Interviewer: What is the target?

Designer: A Prochlorococcus protein annotated as containing an (S)-ureidoglycine aminohydrolase cupin domain. The binder is a nanobody.

Interviewer: These are the sequences, each numbered straight through, without an antibody numbering scheme.

Target: MKVLISSPCSASVIIQYGIKSWPIWECEPSKFQWNYPDKEICLIIEGQAKINTQNGDIYVIKAGDLVEFPAGLNCEWEVTKTIKKHYRLGS

Starting nanobody: EVQLAESGGGLVEPGGSLRLSCAASGRTDGIQIMGWGRQAPGKQRELVATINTNGFTSYVDSVKGRFTISRDNAKNTVYLQMNSLKPEDTAVYYCNAMILDRDGHMRQSWGQGTQVTVSS

Where is the site?

Designer: Mostly on the target's strands, from Trp25 to Trp34, with nearby Glu76, Tyr87 and Leu89. All three CDRs and part of the framework reach it. Every structure and binding outcome here is a computed prediction, with nothing measured.

Interviewer: The first step pairs Thr50Asn with Gln108Phe. The nanobody's Thr50, in CDR2, hydrogen-bonds to the target's Lys31 backbone and rests against Phe32. Gln108, in CDR3, hydrogen-bonds to the target's Glu26 backbone. Should I prioritize this pair?

Designer: No, predicted binding falls sharply, and no reliable pose emerges. Phenylalanine cannot replace glutamine's hydrogen bond, and asparagine lacks threonine's methyl group, but either mutation could be responsible.

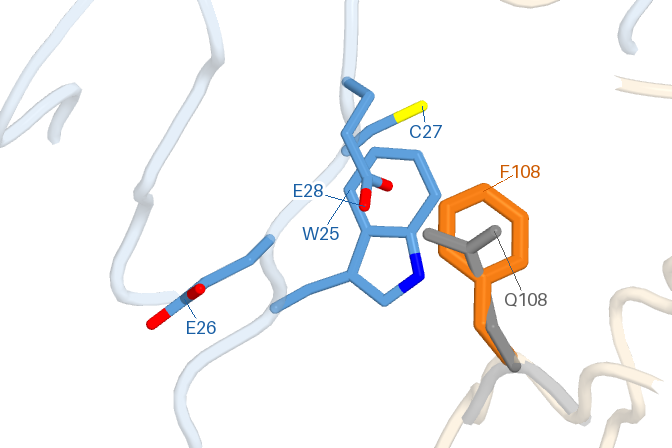
Gln108Phe, laid onto the earlier pose near the target's Trp25 to Glu28, with the old side chain gray, the new one orange and target residues blue. Only one of the repeated predictions is pictured each time, with dashes for its possible hydrogen bonds; the description keeps to bonds found in a majority of the models.

Interviewer: Ile33, in CDR1, lies against the target's Phe32 and Trp34. Is Ile33Leu a poorer binder than the working design?

Designer: Yes, far poorer in the prediction, with no dependable placement. Leucine is just as greasy but branches farther from the backbone, so this aromatic patch probably selects for shape.

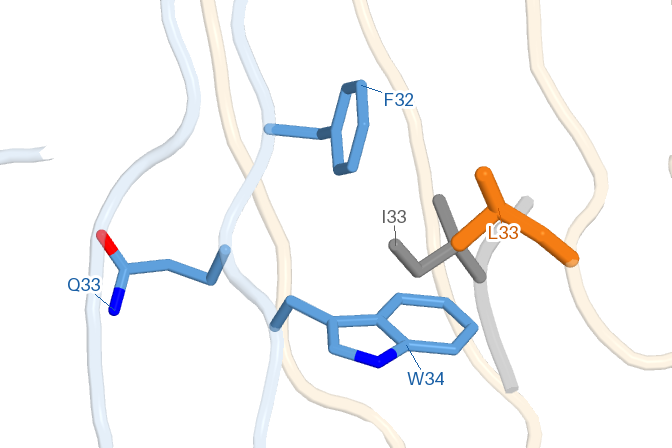
Ile33Leu beside the target's Phe32, Gln33 and Trp34.

Interviewer: Leu100, in CDR3, touches the target's Leu89. Is Leu100Pro predicted to be an improvement?

Designer: No, a long step backward, and the pose becomes uncertain. Proline shortens the hydrophobic reach and constrains the backbone, which may distort the loop.

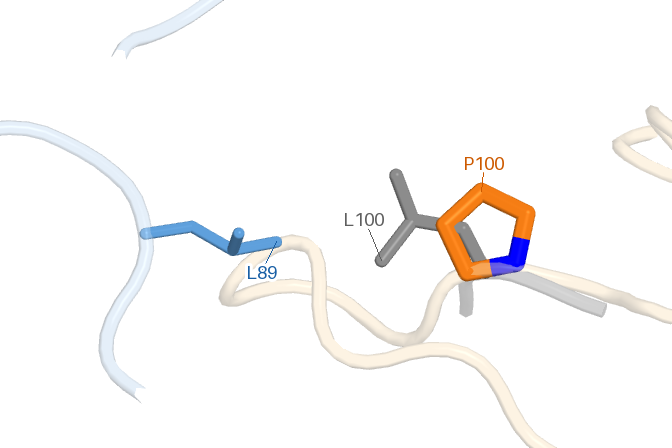
Leu100Pro, laid onto the earlier pose near the target's Leu89.

Interviewer: Met98, also in CDR3, sits against the target's Trp25 and Phe32. Is Met98Ile worth prioritizing?

Designer: No, expected binding drops steeply, without a trustworthy pose. Slender, flexible methionine can settle among aromatic rings, where a shorter, branched isoleucine may fit badly.

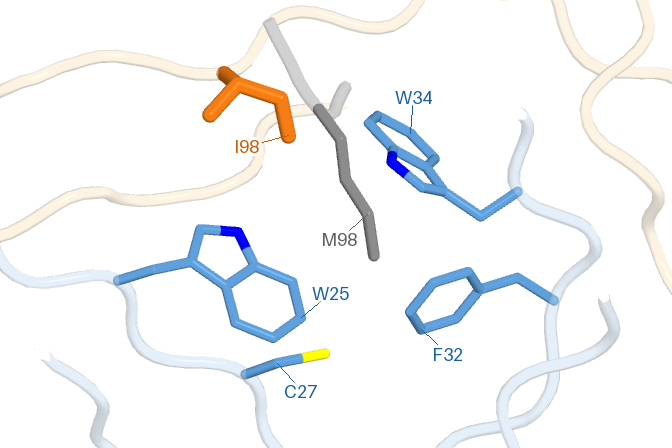
Met98Ile with the target's Trp25, Cys27, Phe32 and Trp34.

Interviewer: Back to Leu100 and its contact with the target's Leu89. Does Leu100Phe make a poorer binder?

Designer: Yes, it is predicted to be poorer. Yet the ring keeps Leu89 and reaches the target's Trp34, while the nanobody's Asn52 and Asn54 gain hydrogen bonds to the target's Asn35. Those gains don't explain the loss, though leucine may simply fit with less strain.

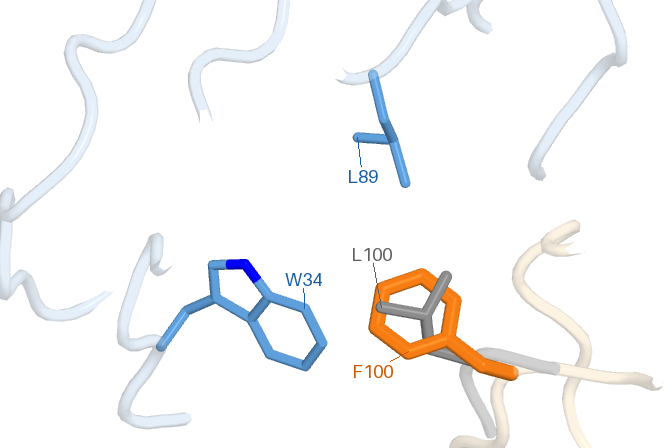
Leu100Phe with the target's Trp34 and Leu89.

Interviewer: Gln108Leu alone changes the residue bonded to the target's Glu26 backbone. Does the prediction improve?

Designer: No, it worsens greatly, and the nanobody has no convincing placement. Like phenylalanine, leucine has no polar group to offer, which suggests that this hydrogen bond matters.

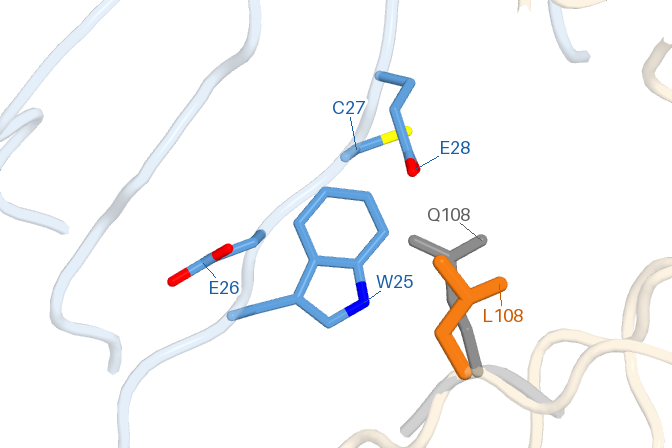
Gln108Leu, laid onto the earlier pose near the target's Trp25 to Glu28.

Interviewer: Now Thr50Asn comes with Met106Ile. Thr50 meets the target's Lys31 and Phe32. Met106, in CDR3, contacts the target's Trp25, Trp34 and Tyr87, with a backbone hydrogen bond to Tyr87. Should I make this one a priority?

Designer: No, modelled binding falls a long way, with no settled pose. Isoleucine may lack the reach to span those rings, but with Thr50Asn present, I cannot separate the effects.

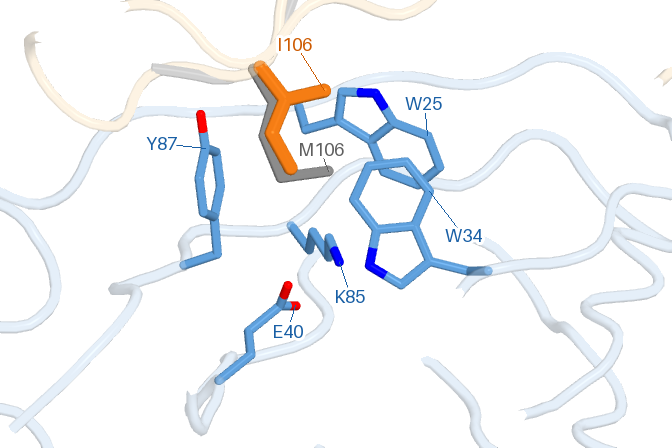
Met106Ile among the target's Trp25, Trp34, Glu40, Lys85 and Tyr87.

Interviewer: Asn52, in CDR2, hydrogen-bonds to the target's Gln33 backbone. Is Asn52Phe a poorer binder?

Designer: Yes, much poorer as computed, and its position is unresolved. A bulky, nonpolar ring probably crowds a strand edge that suits a small polar residue.

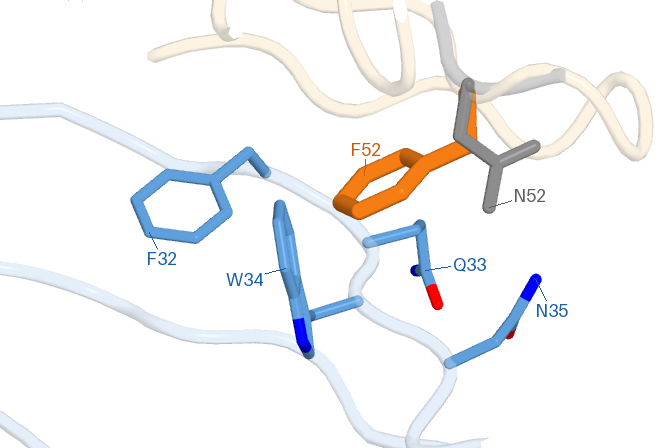
Asn52Phe, laid onto the earlier pose near the target's Phe32 to Asn35.

Interviewer: Thr57Ser and Tyr59Thr come together in CDR2. Thr57 only grazes the target's Gln33, and Tyr59 its Lys31. Is the pair an improvement?

Designer: Yes, a predicted improvement, and it becomes the working design. The smaller residues remain just as marginal, so contacts don't explain the gain, and neither mutation can take the credit alone.

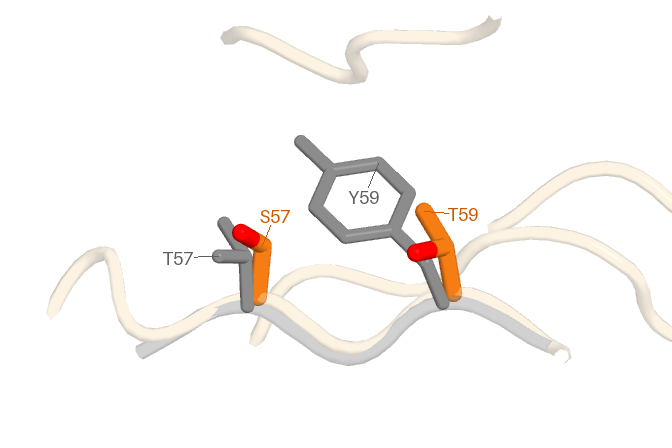
Thr57Ser and Tyr59Thr, with no target residue close enough to draw.

Interviewer: Arg107, in CDR3, brushes the target's Trp25. Should I prioritize Arg107Phe?

Designer: Yes, predicted binding rises, and Phe107 is carried forward. It too hardly meets Trp25. Removing a flexible, charged side chain might steady the loop, but no new contact accounts for the result.

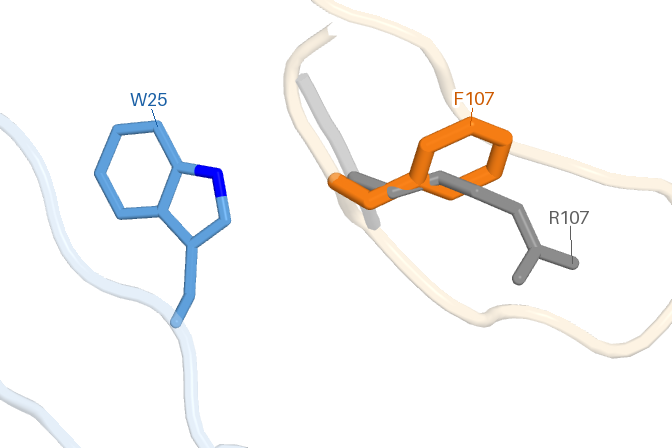
Arg107Phe near the target's Trp25.

Interviewer: The nanobody's Ser57 lies at the fringe of the target's Gln33. Is Ser57Asp poorer than the working design?

Designer: No, it is predicted to be about equivalent, and serine stays. Aspartate is equally peripheral, so its charge probably has little to interact with.

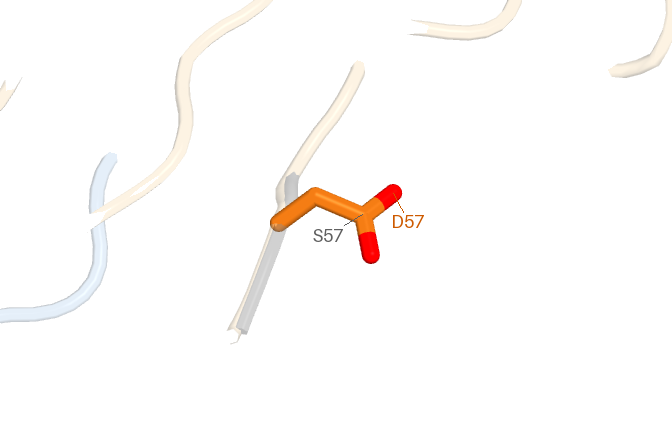
Ser57Asp, with no target residue near enough to show.

Interviewer: Asn54, in CDR2, makes glancing contact with the target's Asn35. Would Asn54Arg be an improvement?

Designer: No, a large predicted setback. Arginine only skims the target's Asn35 and Asn74, which doesn't explain such a loss. Asparagine often supports tight turns, so the loop's shape may be involved.

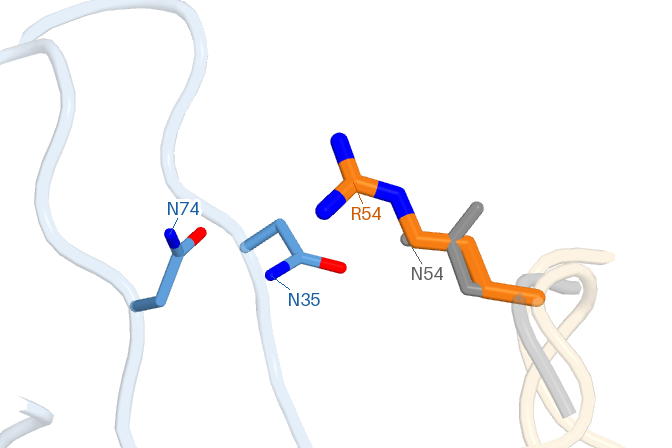
Asn54Arg near the target's Asn35 and Asn74.

Interviewer: Phe56, in CDR2, leans on the target's Gln33. Does Phe56Leu deserve priority?

Designer: Yes, expected binding rises, and Leu56 joins the working design. It leans on the same glutamine, so the ring appears unnecessary. A smaller hydrophobic group may sit more comfortably there.

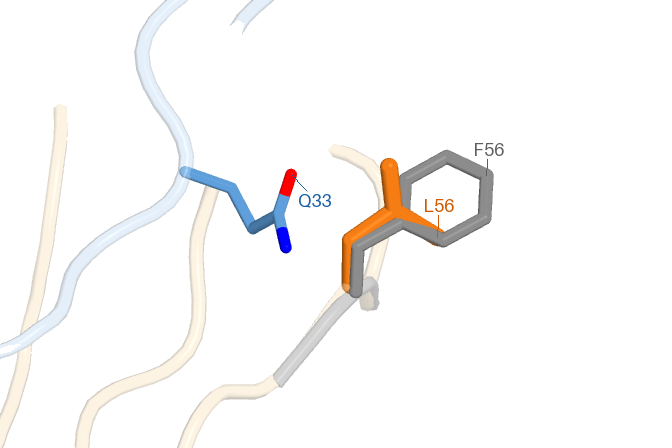
Phe56Leu against the target's Gln33.

Interviewer: Next are Leu56Trp and Ser58Arg. Leu56 contacts the target's Gln33. Ser58, also in CDR2, sits against the target's Lys31 and hydrogen-bonds to Gln33 and Glu76. Is this variant poorer?

Designer: Yes, far poorer by prediction, with no credible pose. Arginine might pair with Glu76 in principle, but both mutations add bulk, and either could overcrowd the area.

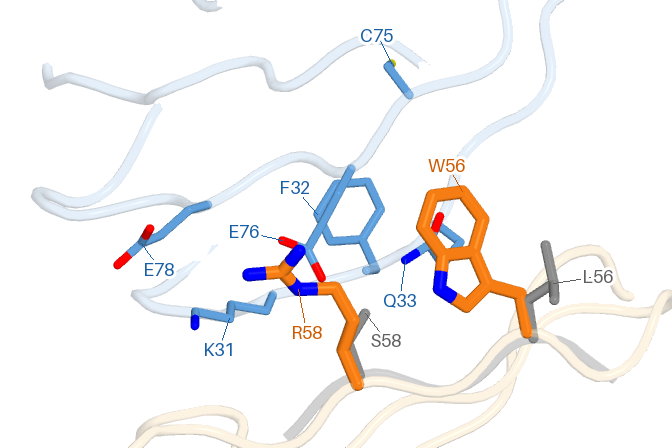
Ser58Arg and Leu56Trp, laid onto the earlier pose near the target's Lys31 to Gln33, Cys75, Glu76 and Glu78.

Interviewer: Gly104, in CDR3, scarcely reaches the target's Tyr87 and Leu89. Does Gly104Trp improve on the working design?

Designer: Yes, it is a modelled improvement, and it is kept. The tryptophan lies against the target's Pro37 and Leu89, and the nanobody's Leu100 now meets Pro37 too. The broad ring likely covers a hydrophobic surface that glycine leaves open.

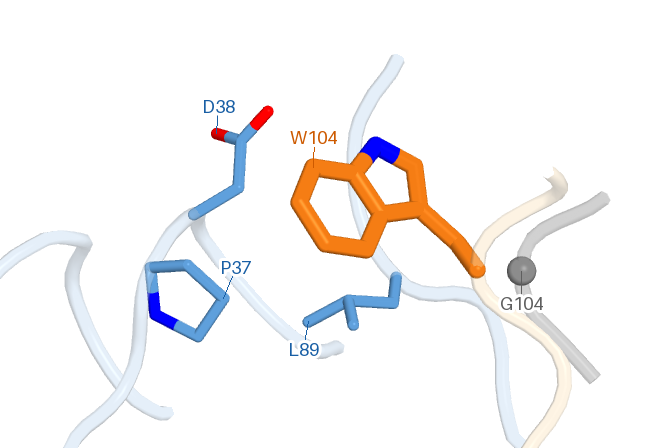
Gly104Trp with the target's Pro37, Asp38 and Leu89.

Interviewer: Take Ser58Gly with Leu100Arg. Ser58 touches the target's Lys31 and bonds to Gln33 and Glu76, while Leu100 contacts its Pro37 and Leu89. Should I prioritize them?

Designer: No, predicted binding drops heavily, and the pose cannot be trusted. Glycine gives up the hydroxyl, and arginine brings charge to a greasy patch. Either could be the cause.

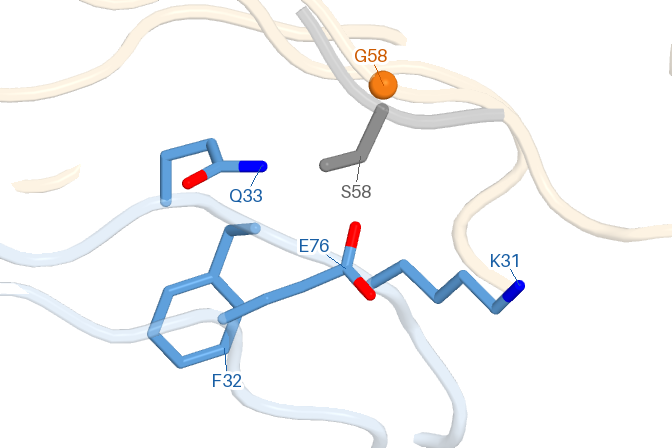
Ser58Gly, laid onto the earlier pose near the target's Lys31, Phe32, Gln33 and Glu76.

Interviewer: Leu56Arg and Gln108Thr change the residues meeting the target's Gln33 and its Glu26 backbone, respectively. Is that a poorer binder?

Designer: Yes, much poorer as modelled, with no firm placement. Threonine is polar but may be too short for glutamine's bond, although Arg56 could also be responsible.

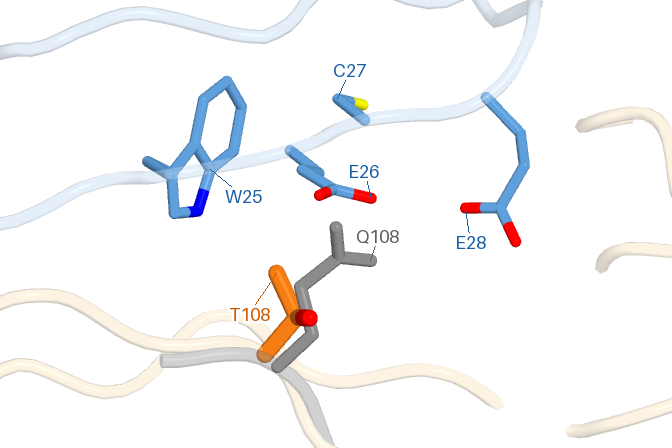
Gln108Thr, laid onto the earlier pose near the target's Trp25 to Glu28.

Interviewer: Which design comes out best overall?

Designer: The one carrying Phe56Leu, Thr57Ser, Tyr59Thr, Gly104Trp and Arg107Phe. It is predicted to bind far better than the start, with a confidently modelled interface.

Its sequence: EVQLAESGGGLVEPGGSLRLSCAASGRTDGIQIMGWGRQAPGKQRELVATINTNGLSSTVDSVKGRFTISRDNAKNTVYLQMNSLKPEDTAVYYCNAMILDRDWHMFQSWGQGTQVTVSS

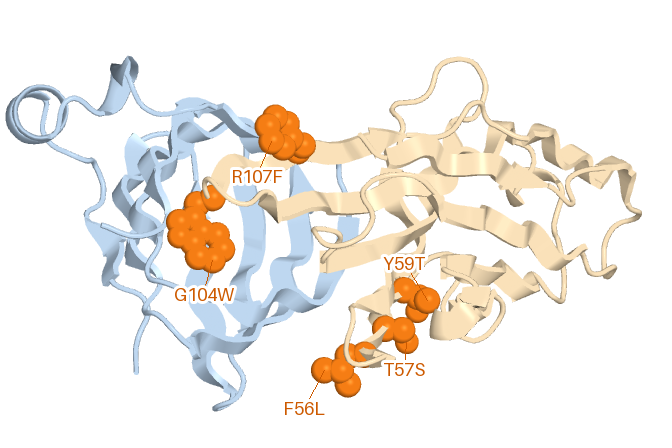
The whole final complex, with the target pale blue, the binder pale orange and side chains that differ from the start as orange spheres.

Interviewer: So what does this target want from a binder?

Designer: The predictions favor precisely shaped hydrophobic side chains on its aromatic face: the nanobody's Ile33 against Phe32 and Trp34, Met98 against Phe32, and Met106 against Trp25 and Tyr87. Leu100 and a broad Trp104 cover the target's Pro37 and Leu89, and a modest Leu56 suits its Gln33.

They also favor keeping the polar contacts: the nanobody's Gln108 and Thr50 to the target's backbone, a small Asn52 beside Gln33, and Ser58 to Gln33 and Glu76. The evidence for Thr50, Ser58 and Met106 comes only from paired mutations. In the framework, the nanobody's Arg45 and Asp61 form salt bridges with the target's Glu28 and Lys31, and Leu47 pairs backbones with Pro29, though no step tests these.

At the edges, the predictions favor Ser57 with Thr59, and Phe107, for unclear reasons. They argue against changing the branching at 33 or 98, proline or phenylalanine at 100, a ring at 52, arginine at 54, and a nonpolar side chain at 108.